Student: What is the target, and where does the binder sit?

Tutor: It is a single Cache domain-containing protein, possibly just one domain of it. The site spans a short helix, neighbouring loops and strands, with nonpolar side chains among several lysines. All structures and binding effects here are computed, so experiments could tell a different story.

Student: Here is the target: MRRTLLLATGLLLAAHTAIASEYATAKDAEAMVTKAISAIKANKQATYDEITAKDPKWVDRDLYPVVYDLQGKVLAHGQNAKQVGKDLIDMKDPDGKLFVKERVDLAQSKGKFWQDYKFTDPVTKKVLPKQMYCEKLEDTVVCAGIYKR

And the starting minibinder, of 73 residues: MTEEEKEFKKLLEKAFPDKKTREYFFDKMRAAPDMDSALATGREIDKEAPGDKNASKAYFQFFQYFMFKEEKQ

Backbone model:
């Protein structure tokens, strides 16, 4: 009888934790990039094709990987296949930030980094602040991003 | 006009005082057949109003519109 309150408290904590997991986190972005790099090392073109086809192993809620070469060309994109093969080096976010150029420059200078910019949220279709985690892999940069909600 | 087209037109009005220029870019956006055309138009907007915040927003609005236009096909 005295433990009925504890069950209700435990259920609320479990429900609260499940709701808090609705969107991808910074740790999820880092894990996605690590997984993508391992798969690219094992089979580069097959991994690019899977990413661009939105294979379920590369889509996690609002999180997906993107791969650029160091000239700003998109090699794989987990949301928009139309971008693949396009040179985005001159692409600006809504505030005029050359975020693709910055990404390529940071890949060459830091190797592993977080980048802030603004982009369209695929869930709400609204422009939100975005944090992109990136790692350089040979002559490419592999990224996955989270939206600030 | 769609809500996206109305917003794009407002941004062009803020970025470009010349009516001929505004109509040129508005017509090019509506007529863009593919991603390469969309990117080329964005580069033209940047050339015509370098560093202008409304021009940058117009370019991004145009890219966003085109990026999601055929996503479900």
């Amino acid at each position: 009888m005295r433990r009925t309150l504890l069950l209700a408290t435990g259920l609320l904590l479990a429900a609260h934790t499940a709701i808090a997991s609705e969107y991808a986190t910074a740790k999820d972005a880092e894990a996605m990039v690590t997984k993508a790099i391992s798969a690219i090392k094992a089979n580069k073109q097959a991994t690019y094709d899977e990413i661009t086809a939105k294979d379920p192993k590369w889509v996690d809620r609002d999180l997906y990987p993107v791969v650029y070469d160091l000239q700003g060309k998109v090699l794989a994109h987990g949301q928009n296949a139309k971008q693949v093969g396009k040179d985005l080096i001159d692409m600006k976010d809504p505030d005029g930030k050359l975020f693709v150029k910055e990404r390529v420059d940071l890949a060459q200078s830091k190797g592993k980094f977080w980048q802030d910019y603004k982009f369209t949220d695929p869930v709400t279709k609204k422009v939100l602040p975005k944090q992109m985690y990136c790692e350089k892999l040979e002559d490419t940069v592999v990224c996955a991003g989270i939206y600030k909600r | 006009m769609t809500e996206e087209e109305k917003e794009f037109k407002k941004l062009l009005e803020k970025a470009f005082p010349d009516k001929k220029t505004r109509e040129y870019f508005f017509d090019k956006m509506r007529a863009a057949p593919d991603m390469d055309s969309a990117l080329a138009t964005g580069r033209e907007i940047d050339k015509e109003a370098p560093g202008d915040k409304n021009a940058s927003k117009a370019y991004f609005q145009f890219f966003q519109y085109f990026m999601f236009k055929e996503e479900k096909q």

What does Q64S/E70D do?

Tutor: The modelled interaction gets stronger. On the binder's fourth helix, Ser64 keeps the hydrogen bond that glutamine makes to target Thr120, though not its packing. The shorter Asp70 gives up the salt bridge to target Lys82, while binder Tyr59 gains contact with target Met91. Neither replacement can be credited alone, and both enter the working design.

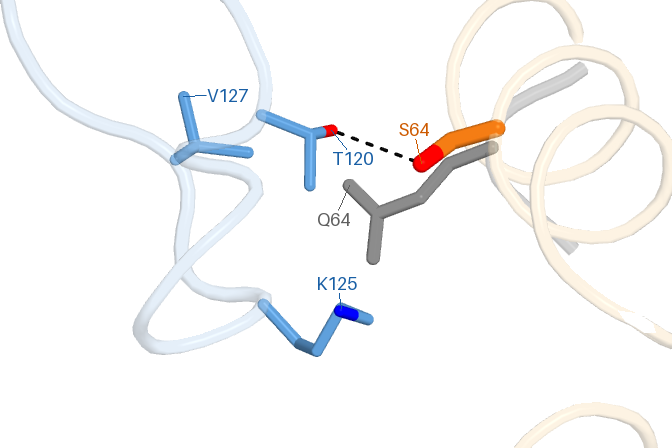
Q64S beside target Thr120, Lys125 and Val127, with the old side chain gray, the new one orange and target residues blue. In every panel, a dashed line is a polar contact in that particular model; the text goes by what most predictions agree on, which may be fewer bonds.

Student: What about F60K?

Tutor: The predicted effect is strongly negative. Binder Phe60 lies against target Met91, Asp93, Pro94, Phe119 and Val127, and with lysine there is no reliable placement of the binder. This mostly nonpolar patch probably needs a broad hydrophobic side chain and accommodates a charge poorly.

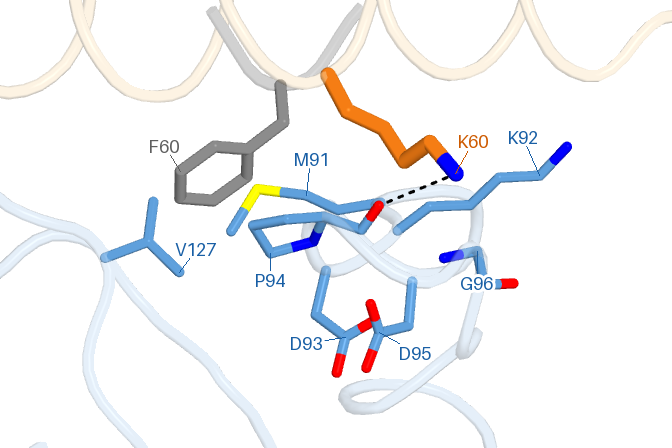
F60K with target Met91, Val127 and the Lys92 to Gly96 stretch.

Student: And S64F?

Tutor: The modelled interaction gets weaker. The ring packs against target Thr120 and Lys125, but the hydrogen bond disappears and binder Phe68 loses its own contact with Thr120. Position 64 seems to suit a polar group that leaves its neighbour room.

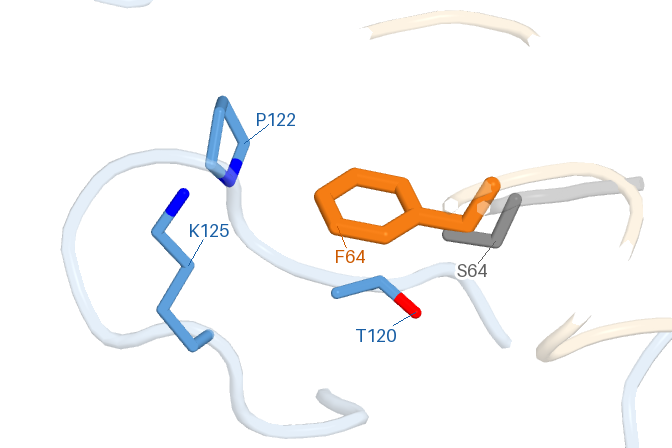
S64F near target Thr120, Pro122 and Lys125.

Student: How does M67H fare?

Tutor: Its predicted effect is negative. Binder Met67 rests on target Asn80, Gln83 and Phe119, with a backbone hydrogen bond to Asn80. Histidine hydrogen-bonds to Asn80 and Gln83 but stops packing against the latter, and binder Phe66 loses its backbone bond to target Lys82. Flexible, nonpolar methionine may simply fit better.

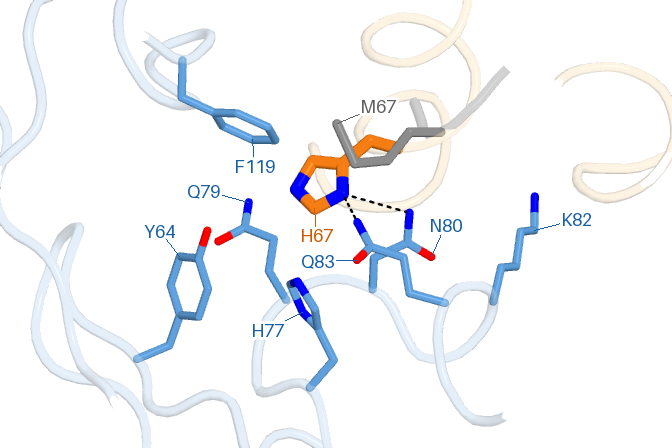
M67H among target residues including Asn80, Gln83 and Phe119.

Student: And M67K, at the same position?

Tutor: The modelled interaction weakens. Lys67 finds no lasting contact and the binder shifts. New contacts form, including a salt bridge from binder Asp70 to target Lys54, but binder Tyr59, Phe60 and Phe63 each lose a partner. Together with histidine, this suggests that the spot prefers a nonpolar side chain.

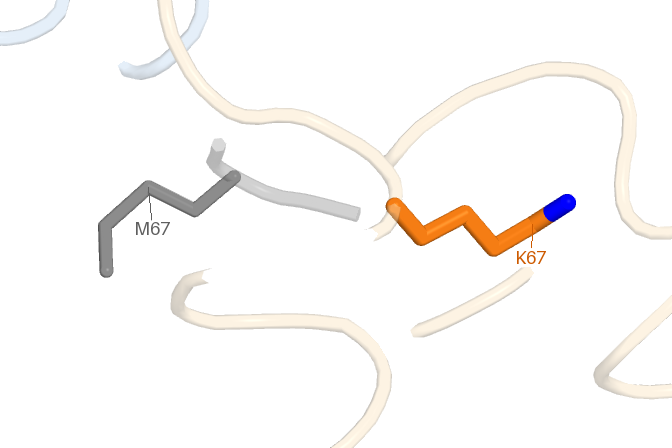
M67K, with the old binder laid onto the new pose and no target residue close enough to draw.

Student: What happens with S56M/E71K?

Tutor: The pair has a negative predicted effect. Met56, on the fourth helix, packs against target Lys92 and Pro94, which serine only grazes. In the binder's tail, however, Glu71's salt bridge to target Lys54 gives way to two positive charges close together. Repulsion is a plausible cause, though the replacements are not separated and other contacts change too.

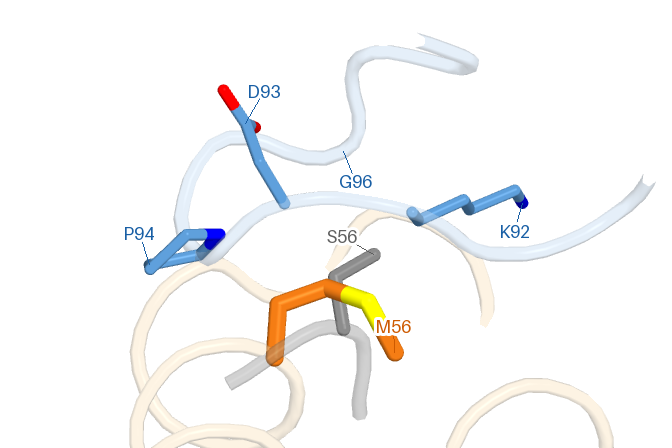
S56M beside target Lys92, Asp93, Pro94 and Gly96.

Student: What does K57R change?

Tutor: The predicted effect is about neutral. Binder Lys57 only brushes target Pro94, whereas arginine packs against it and forms a salt bridge with target Asp95. Exposed charge pairs compete with water, which may explain why this one adds little. The working design keeps lysine.

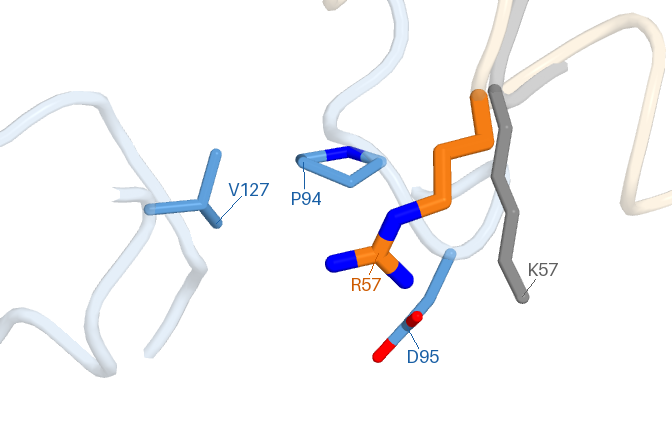
K57R near target Pro94, Asp95 and Val127.

Student: And L39E?

Tutor: The modelled interaction becomes weaker. Leu39, on the binder's third helix, packs against target Lys86 and Leu88, while glutamate hardly reaches Asp87 and Leu88. Binder Arg43 also loses its hydrogen bond to the backbone of target Asp87 and its salt bridge to Asp90. A negative charge is probably a poor substitute for leucine's hydrophobic contact.

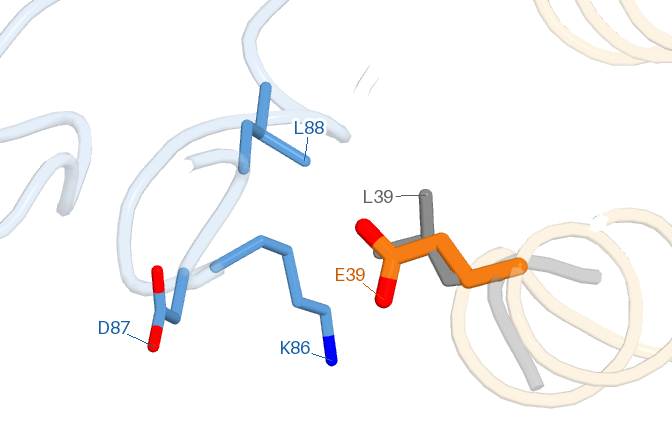
L39E with target Lys86, Asp87 and Leu88.

Student: How about F8Y?

Tutor: The predicted effect is positive, so Tyr8 joins the working design. Neither ring, on the binder's first helix, keeps contact with the target. Elsewhere, binder Ser64 and Phe68 gain packing against target Thr120 and Gln79 respectively, while binder Phe63 loses target Phe119. The added hydroxyl may act through the binder's fold, but the contacts do not settle this.

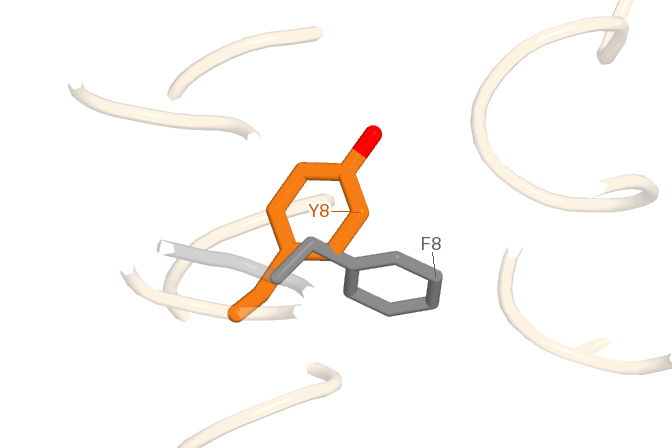
F8Y, with no target residue close enough to draw.

Student: What comes of E71N?

Tutor: The modelled interaction gets weaker. In the working design, binder Glu71 only skims target Lys54, Gln79 and Asn80, and asparagine stays just as marginal. Binder Tyr59 also loses target Met91. Since both variants that remove this glutamate fall behind, a negative charge near Lys54 probably helps even without close contact.

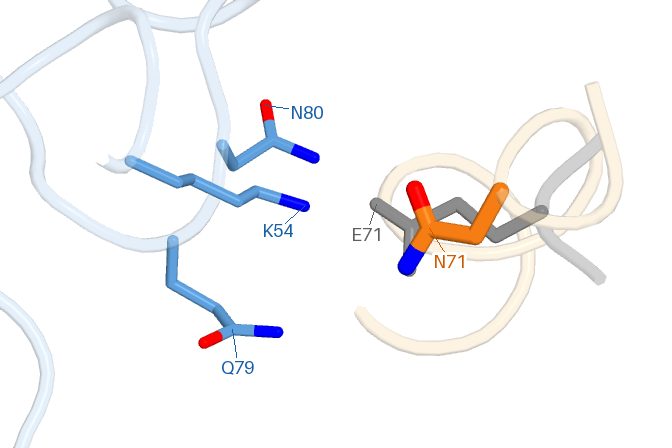
E71N near target Lys54, Gln79 and Asn80.

Student: And F68Q?

Tutor: Here the predicted effect is negative. Binder Phe68 covers target Gln79, Thr120 and Lys125, while glutamine scarcely meets the latter two. Binder Phe60 also loses target Met91, and Ser64 stops packing against Thr120. A flat ring likely suits threonine's methyl group and lysine's carbon chain better than an amide does.

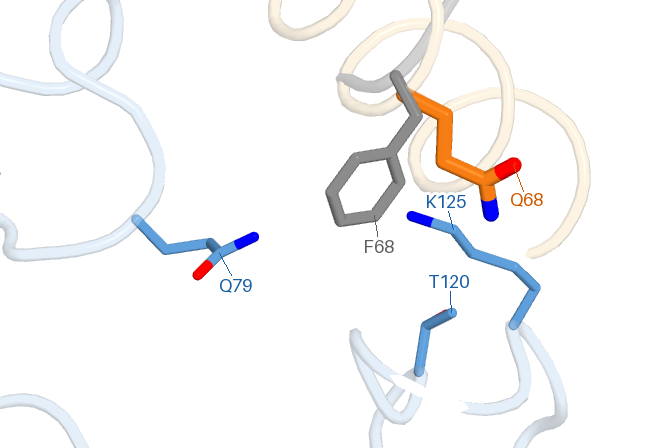
F68Q with target Gln79, Thr120 and Lys125.

Student: What about S56A/F68E?

Tutor: The modelled interaction gets much weaker. Binder Ala56, like serine, sits at the fringe of the target loop around Pro94. Glu68 loses the ring's packing and makes no salt bridge with target Lys125, despite the opposite charge. This fits a need for the ring at 68, although alanine may share responsibility.

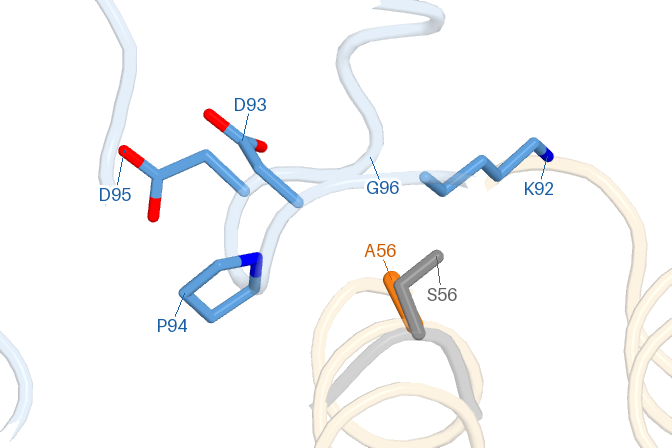
S56A beside the target loop from Lys92 to Gly96.

Student: How does F66W do?

Tutor: It comes out negative in the predictions. Tryptophan keeps binder Phe66's backbone hydrogen bond to target Lys82 and adds packing there, but binder Ser64 stops packing against target Thr120. The larger ring may nudge the fourth helix, offsetting its extra contact.

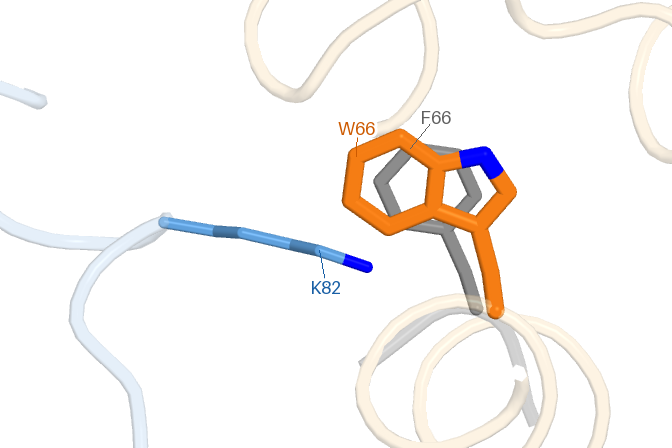
F66W next to target Lys82.

Student: And D52N?

Tutor: The modelled interaction grows stronger, and Asn52 is carried into the working design. This removes a negative charge from a binder loop, with little change in shape. Neither residue has a persistent target partner, so the contacts leave the gain unexplained.

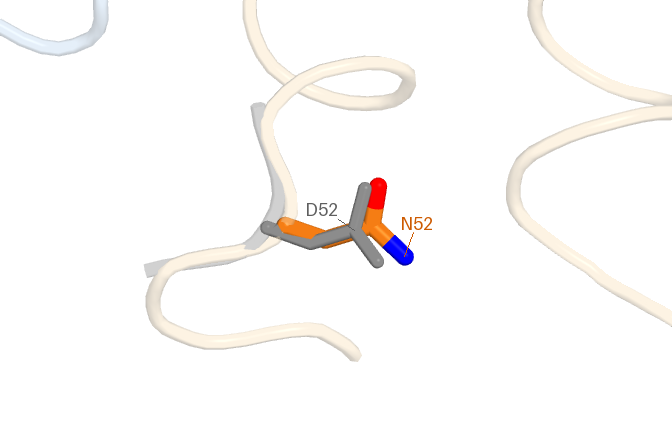
D52N, with no target residue near enough to show.

Student: What does E5Q/Y59F do?

Tutor: Its predicted effect is large and negative. Position 5, on the binder's first helix, stays out of contact, and Phe59 packs against target Met91 as tyrosine does. Binder Arg43 and Phe63 even gain packing, against target Asp90 and Phe119 respectively. The lost charge or the lost hydroxyl could matter, but the contacts cannot say which.

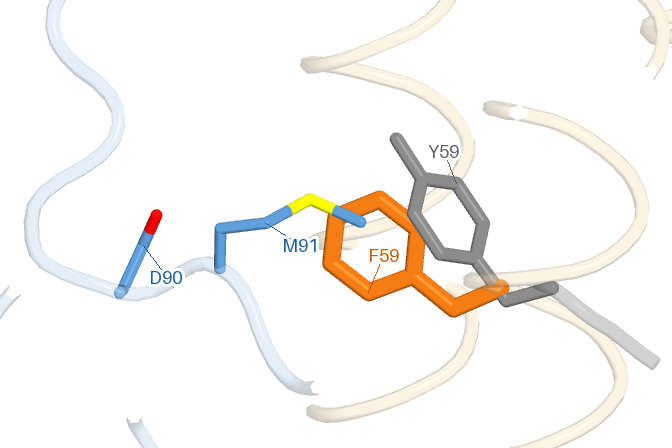
Y59F beside target Asp90 and Met91.

Student: And E4A?

Tutor: The modelled interaction weakens sharply. Neither residue at this first-helix position holds a target contact. Binder Tyr59 loses target Met91 while binder Phe63 gains target Phe119, which hardly accounts for so large a drop. Glutamate can stabilize the start of a helix, so an effect on the fold is possible.

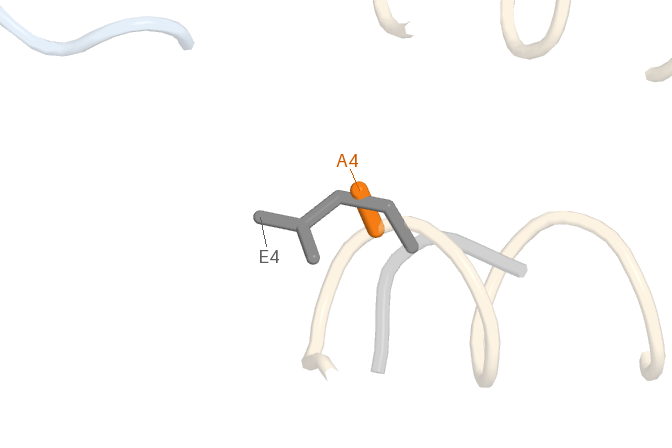
E4A, with no target residue within drawing range.

Student: Which design comes out best overall?

Tutor: The one carrying F8Y/D52N/Q64S/E70D. Its modelled interaction is much stronger than that of the start, and its interface is predicted with confidence.

Its sequence is: MTEEEKEYKKLLEKAFPDKKTREYFFDKMRAAPDMDSALATGREIDKEAPGNKNASKAYFQFFSYFMFKDEKQ

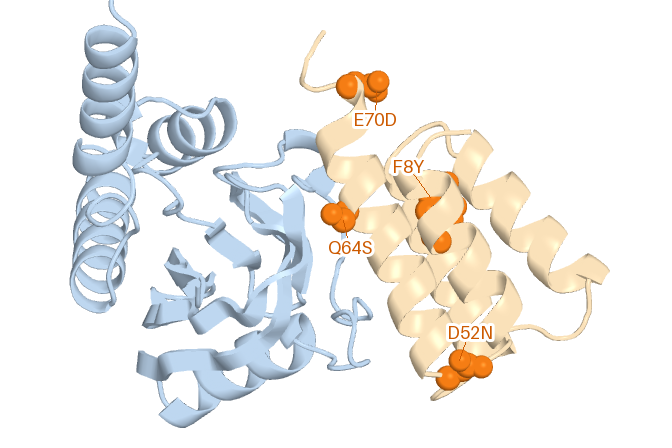
The final complex, with the target pale blue, the binder pale orange and side chains that differ from the start as orange spheres.

Student: So what does this target want from a binder?

Tutor: The predictions favor a largely hydrophobic face on the binder's fourth helix. Phe60 covers the target's Met91, Pro94, Phe119 and Val127 patch, with Tyr59 and Phe63 also against Met91. Flexible Met67 fits by target Asn80 and Phe119, and aromatic Phe68 by Thr120 and Lys125. Between them, small polar Ser64 hydrogen-bonds to Thr120.

On the third helix, Met35 and Leu39 supply nonpolar packing around target Lys86. Acidic residues meet the target's lysines in the final model: binder Asp36 with Lys86, Asp46 with Lys92, and Glu71 with Lys54.

The predictions disfavor the charged or polar replacements tried at binder positions 39, 60, 67 and 68, added bulk at 64 or 66, and loss of the acid at 71. Away from the interface, they favor Tyr8, Asn52 and keeping Glu4, so extra contacts alone are a poor guide to a better design.